Scientist: The target is a UPAR/Ly6 domain-containing protein from Tribolium castaneum: MARVYSLKCYYCGSENCESPSEDNCDEEETYCVAVKIDPEKKDTDYVTAMGCATENIAKSTCRDVKQRGEGNCYDCQEDLCNEKLPELK

The starting binder is a nanobody, numbered sequentially along its chain: QVQLVESGGGLAQAGGSLRLSCAASGRTVGTDAMAWFRQPPGKEREFVAAGIWSGGSTYYADSVKGRFTISRDNAKNTVYLQMNSLKPEDTAVYYCAAGFGISIRRDKYYLYWGQGTQVTVSS

Structure prediction before any mutation:
């Protein structure tokens, strides 16, 4: 049975996620995700993203980002739970 | 920066085949997911297919499932779209895109885009 309301997540698809917008997820997207990468470890020019994801995508994305060693990622399943970008170690 | 260059578009007959290529150059950060989108004449851009390379997962729009296959050259950052059993409704500009794979079906989640390659399928 489908829920009356879909999950909401913060959305950001740019280098600077200081003011993310809200996104209503598709029915299959039951996770929010936040990603941050510092590819040269210079604390500048981060690559960041936030948004809705399916379970498979959330888990694989966070695994892949962490395996690169230049970033961090988390997922969560409550409305707007991805407000903050993850800390880099 | 990542630059994406598509190739392989052209004219095909219905029932025929084409193979699109997308070569990525530059740093590989933010290219864990690579996808194809298409924009049919007079319509909004729509998702076609995507791959997440570390896990080997692939995803397809229902309209192309079973006819199109996305794959990657294991040597470099090149992704392919094999298009079989082409139909006139497959006519569109096809775009390659790359990003984190957070939401693989929605174009706003992709950071890098190619210029597009035209595919025209005549009946």
């Amino acid at each position: 049975m489908a829920r009356v309301y879909s999950l909401k997540c913060y959305y950001c698809g740019s280098e600077n996620c200081e003011s993310p917008s809200e996104d209503n997820c598709d029915e299959e997207e039951t996770y929010c995700v936040a990603v941050k990468i510092d590819p040269e470890k210079k604390d500048t020019d981060y690559v960041t993203a936030m948004g809705c994801a399916t379970e498979n995508i959330a888990k694989s994305t966070c695994r892949d980002v962490k395996q690169r060693g230049e970033g961090n990622c988390y997922d969560c399943q409550e409305d707007l739970c991805n407000e903050k970008l993850p800390e880099l170690k | 920066q990542v630059q994406l260059v598509e190739s392989g578009g052209g004219l095909a007959q219905a029932g025929g085949s084409l193979r699109l290529s997308c070569a990525a150059s530059g740093r590989t950060v933010g290219t864990d997911a690579m996808a194809w989108f298409r924009q049919p004449p007079g319509k909004e851009r729509e998702f076609v297919a995507a791959g997440i390379w570390s896990g080997g997962s692939t995803y397809y729009a229902d309209s192309v499932k079973g006819r199109f296959t996305i794959s990657r050259d294991n040597a470099k950052n090149t992704v392919y779209l094999q298009m079989n059993s082409l139909k006139p409704e497959d006519t569109a500009v096809y775009y390659c895109a790359a990003g984190f794979g957070i939401s693989i079906r929605r174009d706003k989640y992709y950071l890098y885009w190619g210029q597009g390659t035209q595919v025209t399928v005549s009946s």

Where does it sit?

Colleague: Its CDR loops cover target strands bearing Tyr11, Asp23, Val33 and Ala49, helical residues Ile57, Thr61, Asp64 and Arg68, and loop residues including Glu29 and Pro39. Every structure and binding outcome here comes from computation, not experiment.

Scientist: What does Phe100Asp + Lys108Phe do in the nanobody's CDR3?

Colleague: Computed binding goes down, with no reliable pose. Phe100 lay against the target's Val35, Ile37, Val47 and Ala49, while Lys108 paired with target Asp23. Putting charge in a greasy patch and removing a salt bridge could each hurt.

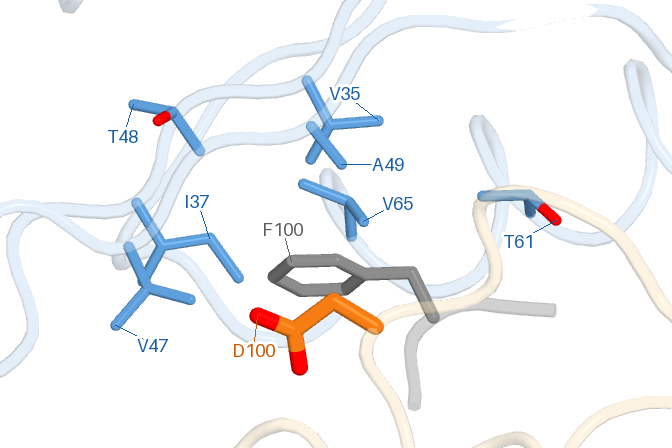
Phe100Asp on the earlier pose near target Val35, Ile37, Val47 and Ala49, with the old side chain gray, the new orange and target residues blue. Dashes in these pictures mark polar contacts in a single prediction; the text goes by what most predictions agree on, which may be fewer bonds.

Scientist: And Ile104Thr, also in CDR3?

Colleague: Predicted affinity holds steady. Packing on target Ile57 gives way to a hydrogen bond with target Glu29, and binder Arg106 gains a salt bridge to target Asp26, plausibly an even trade.

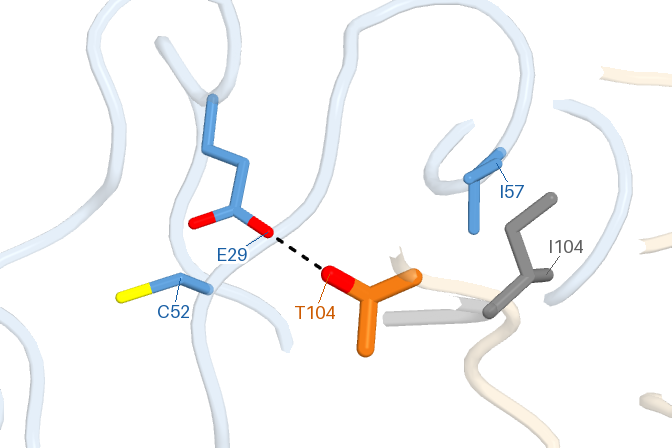
Ile104Thr with target Glu29, Cys52 and Ile57.

Scientist: What about Thr28Asp in CDR1?

Colleague: Predicted affinity rises, making this the running best. Threonine had no stable contact, and aspartate only grazes target Asp43 and Thr44. The pose shifts: binder Arg106 reaches target Asp26, while binder Ile102 leaves target Val33. The gain may therefore be indirect.

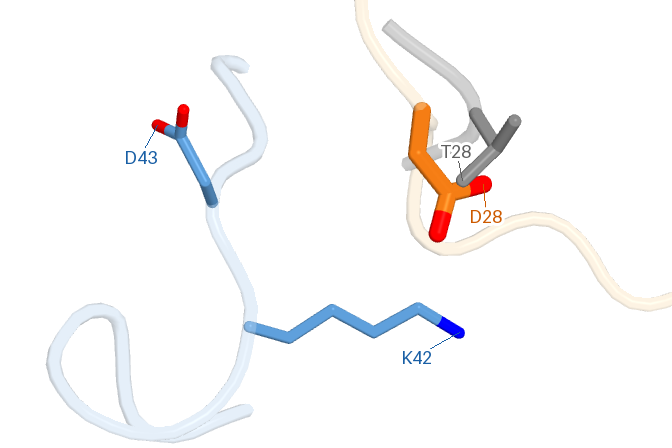
Thr28Asp near target Lys42 and Asp43, with the old binder overlaid on the new pose.

Scientist: With Asp28 kept, how does Gly101Val + Arg106Asn fare?

Colleague: Computed binding goes down sharply, and the pose becomes uncertain. In CDR3, Gly101 skimmed target Ile57 and Thr61, and Arg106 formed salt bridges with target Asp23, Asp26 and Glu29. Neutral asparagine cannot replace those, though crowding by valine might also matter.

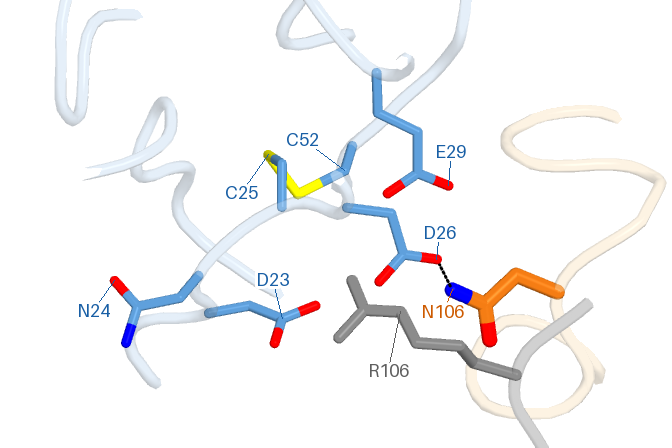
Arg106Asn with target Asp23, Asp26 and Glu29.

Scientist: What happens with Arg27Leu in CDR1?

Colleague: Predicted affinity falls. Arginine's salt bridge to target Asp45 disappears, and leucine finds no lasting partner. Binder Trp53 now packs against target Val65 and Arg68, apparently too little to compensate.

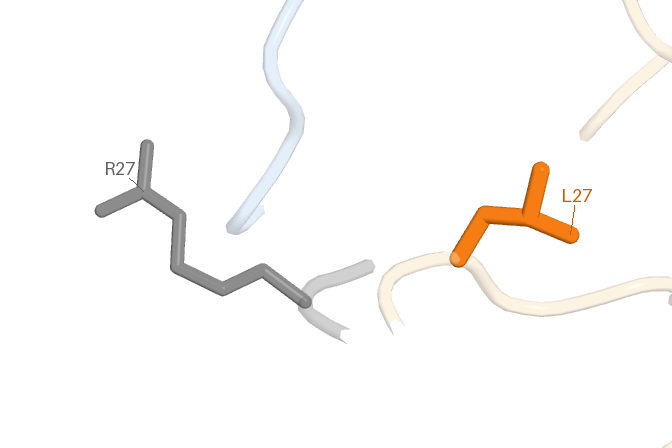
Arg27Leu, with the old binder overlaid on the new pose and no target residue close enough to draw.

Scientist: And Arg27Asn + Tyr59Phe?

Colleague: Here predicted affinity falls steeply, without a trustworthy pose. The charge facing target Asp45 is removed again, and CDR2's Tyr59, which rested on target Ile57, loses its hydroxyl. Their shares of the loss are unclear.

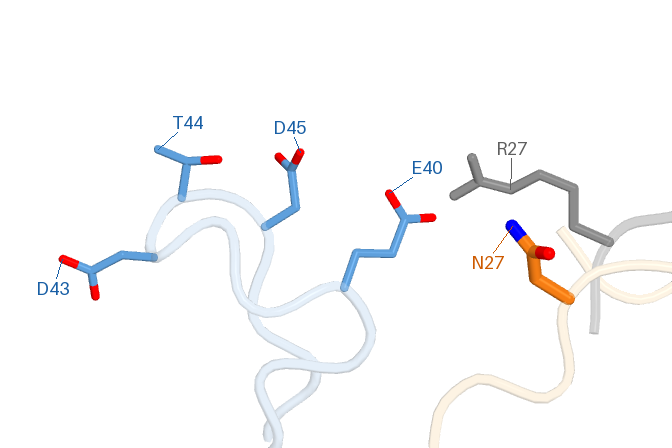
Arg27Asn with target Glu40, Asp43, Thr44 and Asp45.

Scientist: What comes of Ile102Leu + Leu111Phe in CDR3?

Colleague: Computed binding goes up substantially, giving a new running best. Leu102 keeps contact with target Met50 and Gly51 and exchanges Ala49 for Val33. Phe111 settles on target Gly13, where leucine had no steady partner, and binder Ser103 gains a backbone-to-backbone hydrogen bond with target Cys52. A closer fit along the strands seems likely, but neither mutation can be credited alone.

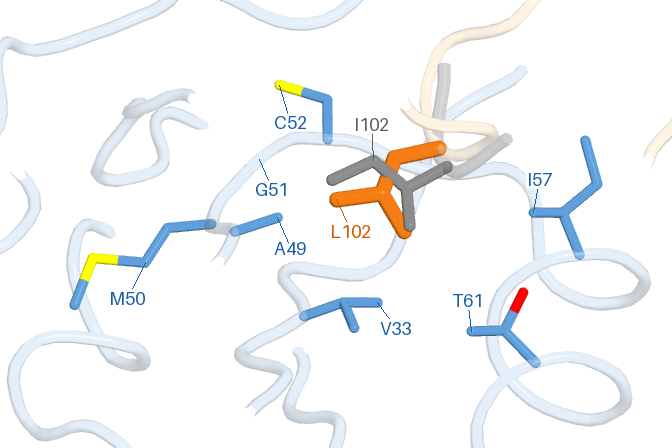
Ile102Leu with target Val33, Ala49, Met50 and Gly51.

Scientist: Building on that, what does Gly30Leu do?

Colleague: Computed binding is essentially unchanged. The CDR1 glycine brushed target Val47, whereas leucine leans on target Ser14, and binder Gly101 gains a backbone hydrogen bond to target Thr61. A polar serine probably offers leucine little.

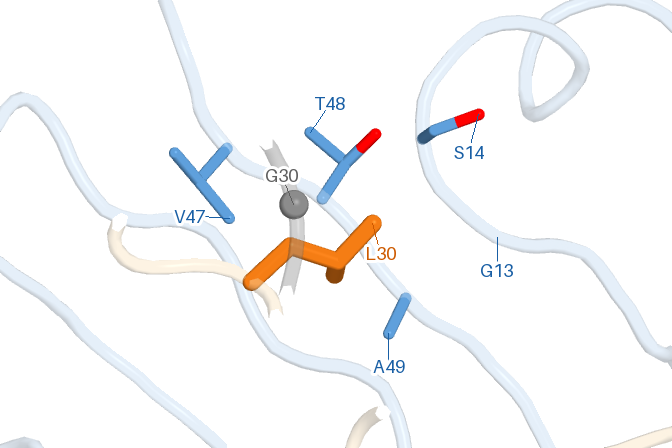
Gly30Leu with target Gly13, Ser14 and Val47.

Scientist: How about Phe100Val + Gly101Ala in CDR3?

Colleague: Predicted affinity rises, and this variant becomes the running best. Val100 keeps target Ala49 but gives up Val35, while Ala101 makes a backbone hydrogen bond to target Thr61, which glycine only grazed. Binder Lys108 loses some packing on target Asp23. Alanine may stiffen the loop usefully, though the two mutations are not separated.

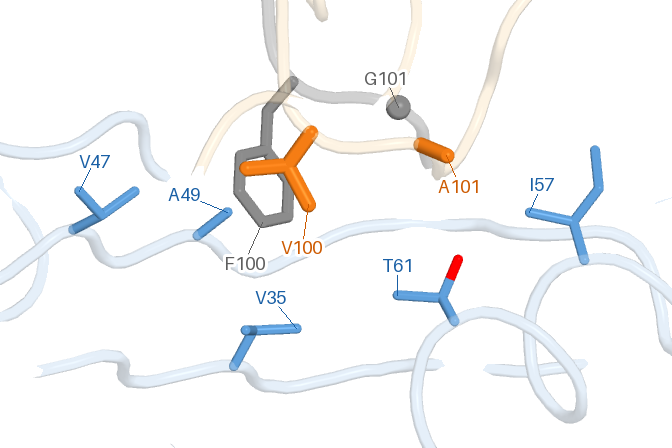
Phe100Val + Gly101Ala with target Val35, Ala49 and Thr61.

Scientist: From there, what about Ser54Lys + Ser103Val?

Colleague: Computed binding goes down a long way, leaving no dependable pose. CDR2's Ser54 hydrogen-bonded to target Asp64, and CDR3's Ser103 to target Glu29 and the Cys52 backbone. Valine lacks the hydroxyl, and lysine may be too long.

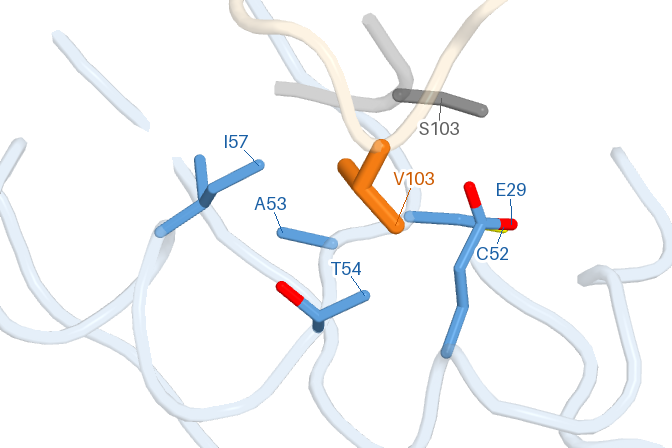
Ser103Val on the earlier pose, near target Glu29 and Cys52.

Scientist: And Val29Leu in CDR1?

Colleague: Predicted affinity stays level. Leucine retains target Pro39 and adds Val47, while binder Lys108 and Phe111 gain packing on target Asp23 and Ala49, respectively. The contacts don't explain why this brings no gain.

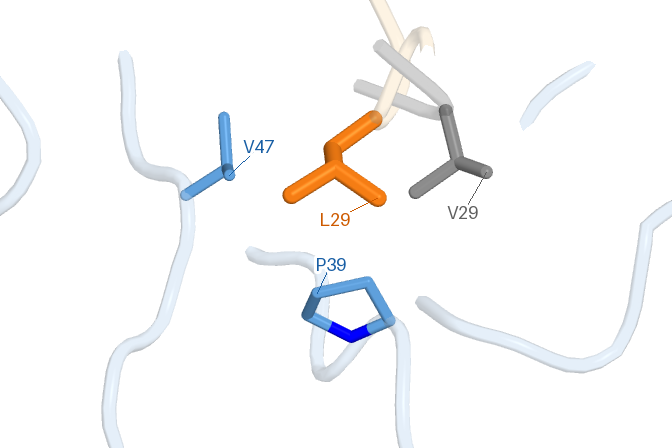
Val29Leu with target Pro39 and Val47.

Scientist: How does Ile104Ser + Lys108Tyr do?

Colleague: Predicted affinity falls sharply, and no convincing pose emerges. Ile104 covered target Ile57. Lys108 lay on target Tyr11, hydrogen-bonded to it through the backbone and paired with target Asp23. Both nonpolar bulk and positive charge are removed, so either could be responsible.

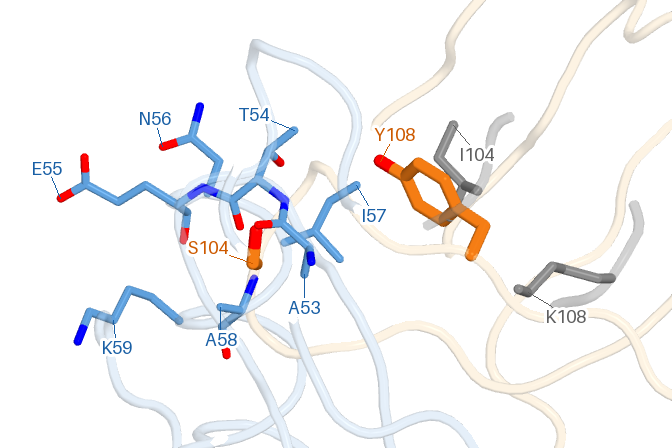
Ile104Ser + Lys108Tyr on the earlier pose, with target residues Ala53 through Lys59.

Scientist: And Lys108Tyr alone?

Colleague: Computed binding again goes down heavily, with the pose unresolved, so this mutation suffices without Ile104Ser. Lysine offers a flexible chain to target Tyr11 and a charge to Asp23, a combination an aromatic ring presumably cannot supply.

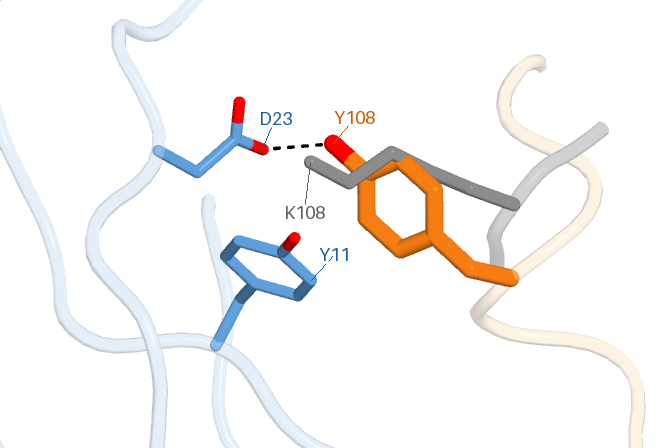
Lys108Tyr with target Tyr11 and Asp23.

Scientist: What does Ser54Arg + Arg106Tyr give?

Colleague: A large fall in predicted affinity. Arg54 replaces serine's hydrogen bond to target Asp64 with a salt bridge, but approaches the like-charged target Arg68. Tyr106 packs on target Tyr11, abandoning arginine's salt bridges to Asp23 and Glu29 and its hydrogen bond to the Asn24 backbone. Both changes could contribute.

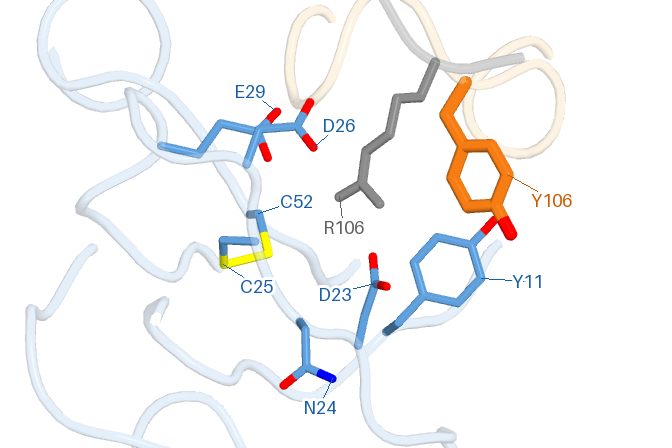
Arg106Tyr with target Tyr11, Asp23, Asn24 and Glu29.

Scientist: What about Ser57Leu in CDR2?

Colleague: Computed binding hardly moves. Neither side chain holds a contact with the target. Binder Ser54 loses its hydrogen bond to target Asp64, suggesting that bond is dispensable.

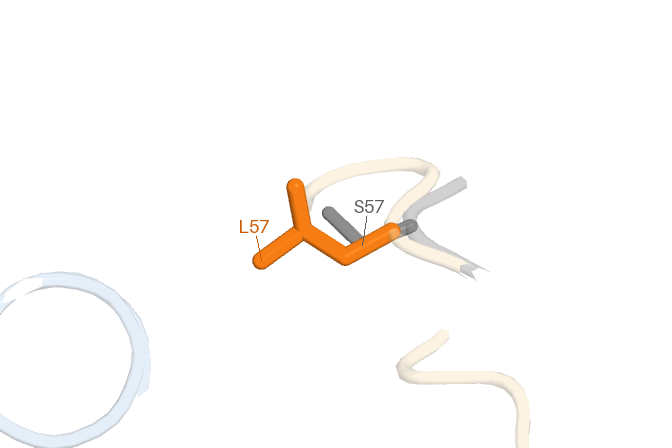
Ser57Leu, with no target residue near enough to draw.

Scientist: And Ile52Met + Ala101Arg?

Colleague: Computed binding goes down. In CDR2, Met52 loses isoleucine's packing on target Ile57. Arg101 keeps the backbone bond to target Thr61 and adds a hydrogen bond to Ser60 and a salt bridge to Asp64, but sits near target Arg68. Binder Ser54 also lets go of Asp64. Lost packing and repulsion may outweigh the additions.

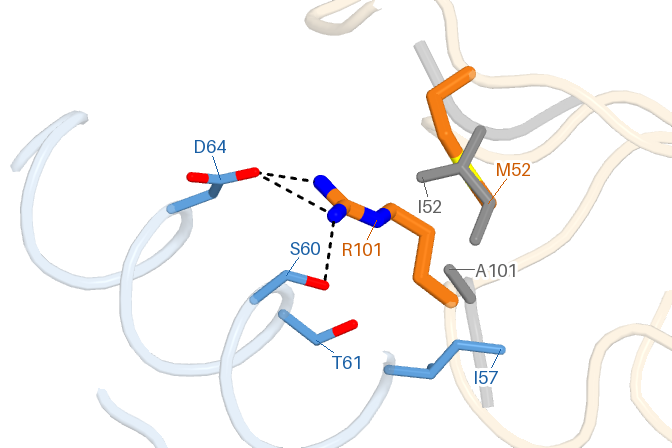
Ile52Met + Ala101Arg with target Ile57, Ser60, Thr61 and Asp64.

Scientist: How does Ile104Val compare?

Colleague: Predicted affinity is about the same. Valine still reaches target Ile57, so isoleucine's extra carbon seems unnecessary. Binder Arg106 loses its hydrogen bond to the target's Asn24 backbone at no evident cost.

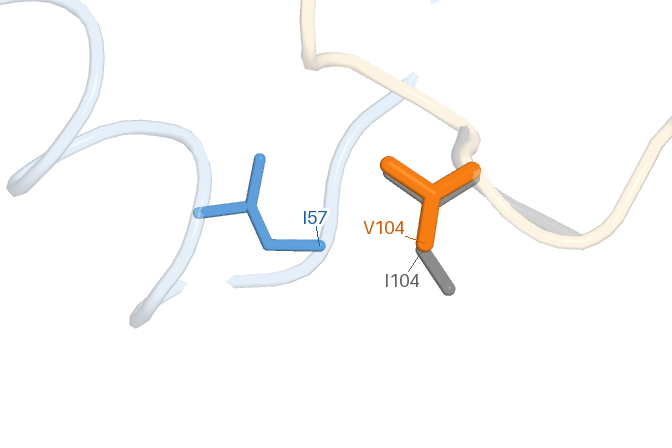
Ile104Val with target Ile57.

Scientist: What about Val29Leu + Ser57Leu together?

Colleague: Computed binding stays put, as with each separately. Leu29 only brushes target Pro39 and Val47, where valine packed on Pro39, and Leu57 skims target Asn56 and Ser60. Binder Arg27 gains a hydrogen bond to the target's Asp45 backbone. Both leucines seem too peripheral to matter.

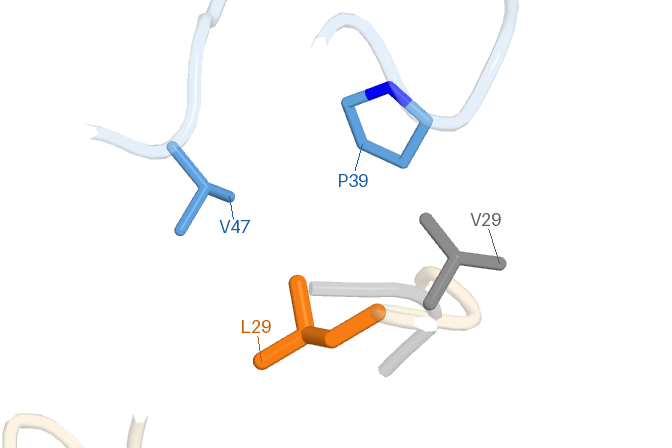
Val29Leu with target Pro39 and Val47.

Scientist: And Thr31Leu in CDR1?

Colleague: There is no real change in predicted affinity. Threonine had no regular partner, and leucine just reaches target Val47, probably burying little surface. Binder Arg106 again loses its bond to target Asn24.

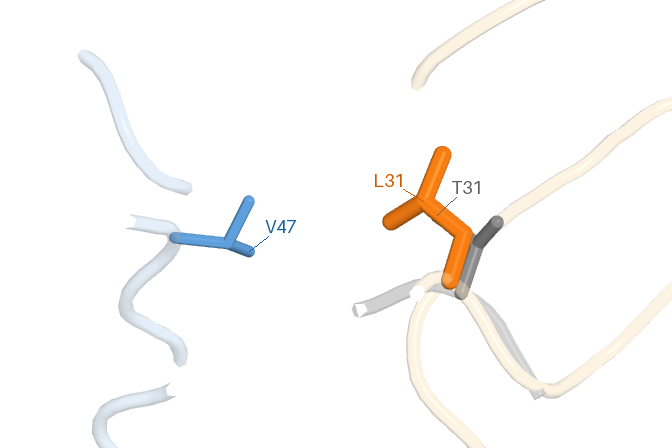
Thr31Leu with target Val47.

Scientist: Which design is best overall?

Colleague: The one carrying Thr28Asp + Phe100Val + Gly101Ala + Ile102Leu + Leu111Phe. Its predicted affinity is far above the starting nanobody's, and its interface is confidently modelled.

Its sequence is: QVQLVESGGGLAQAGGSLRLSCAASGRDVGTDAMAWFRQPPGKEREFVAAGIWSGGSTYYADSVKGRFTISRDNAKNTVYLQMNSLKPEDTAVYYCAAGVALSIRRDKYYFYWGQGTQVTVSS

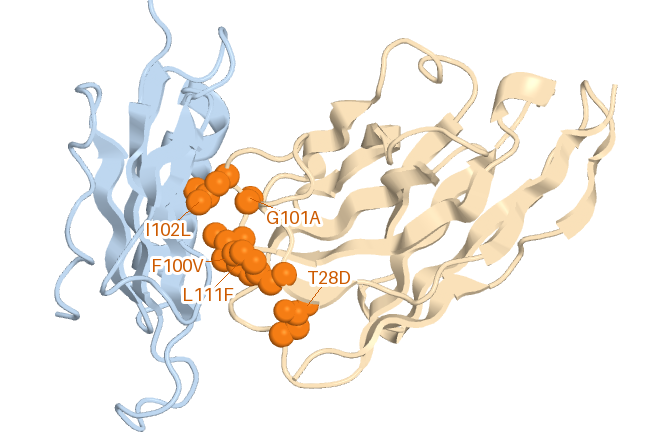
The final complex, with the target pale blue, the binder pale orange and side chains that differ from the start as orange spheres.

Scientist: So what does this target want from a binder?

Colleague: The predictions favor a CDR3 that brings positive charge to the target's acidic patch: Lys108 against Asp23 and Tyr11, and Arg106 against Asp23 and Glu29. Evidence is most direct for Lys108, since Arg106 changes only in pairs. Binder Ser103 and Tyr109 add hydrogen bonds to that patch and to the target's Cys52 backbone.

They also favor nonpolar side chains on the target's strands and adjoining loop, with binder Val100 on Ala49, Leu102 on Val33 and Met50, and Phe111 on Gly13, alongside a small Ala101 by target Thr61. Binder Ile52, Tyr59 and Ile104 cover target Ile57, though 104 tolerates valine or threonine. In CDR1, they prefer Arg27 and Asp28.

Avoid removing the positive charges at binder positions 27, 106 and 108. Be wary of aspartate at 100, and of long basic side chains at 54 or 101, near target Arg68, although those appear only in pairs. Leucines at binder positions 29, 30, 31 and 57 bring no predicted benefit.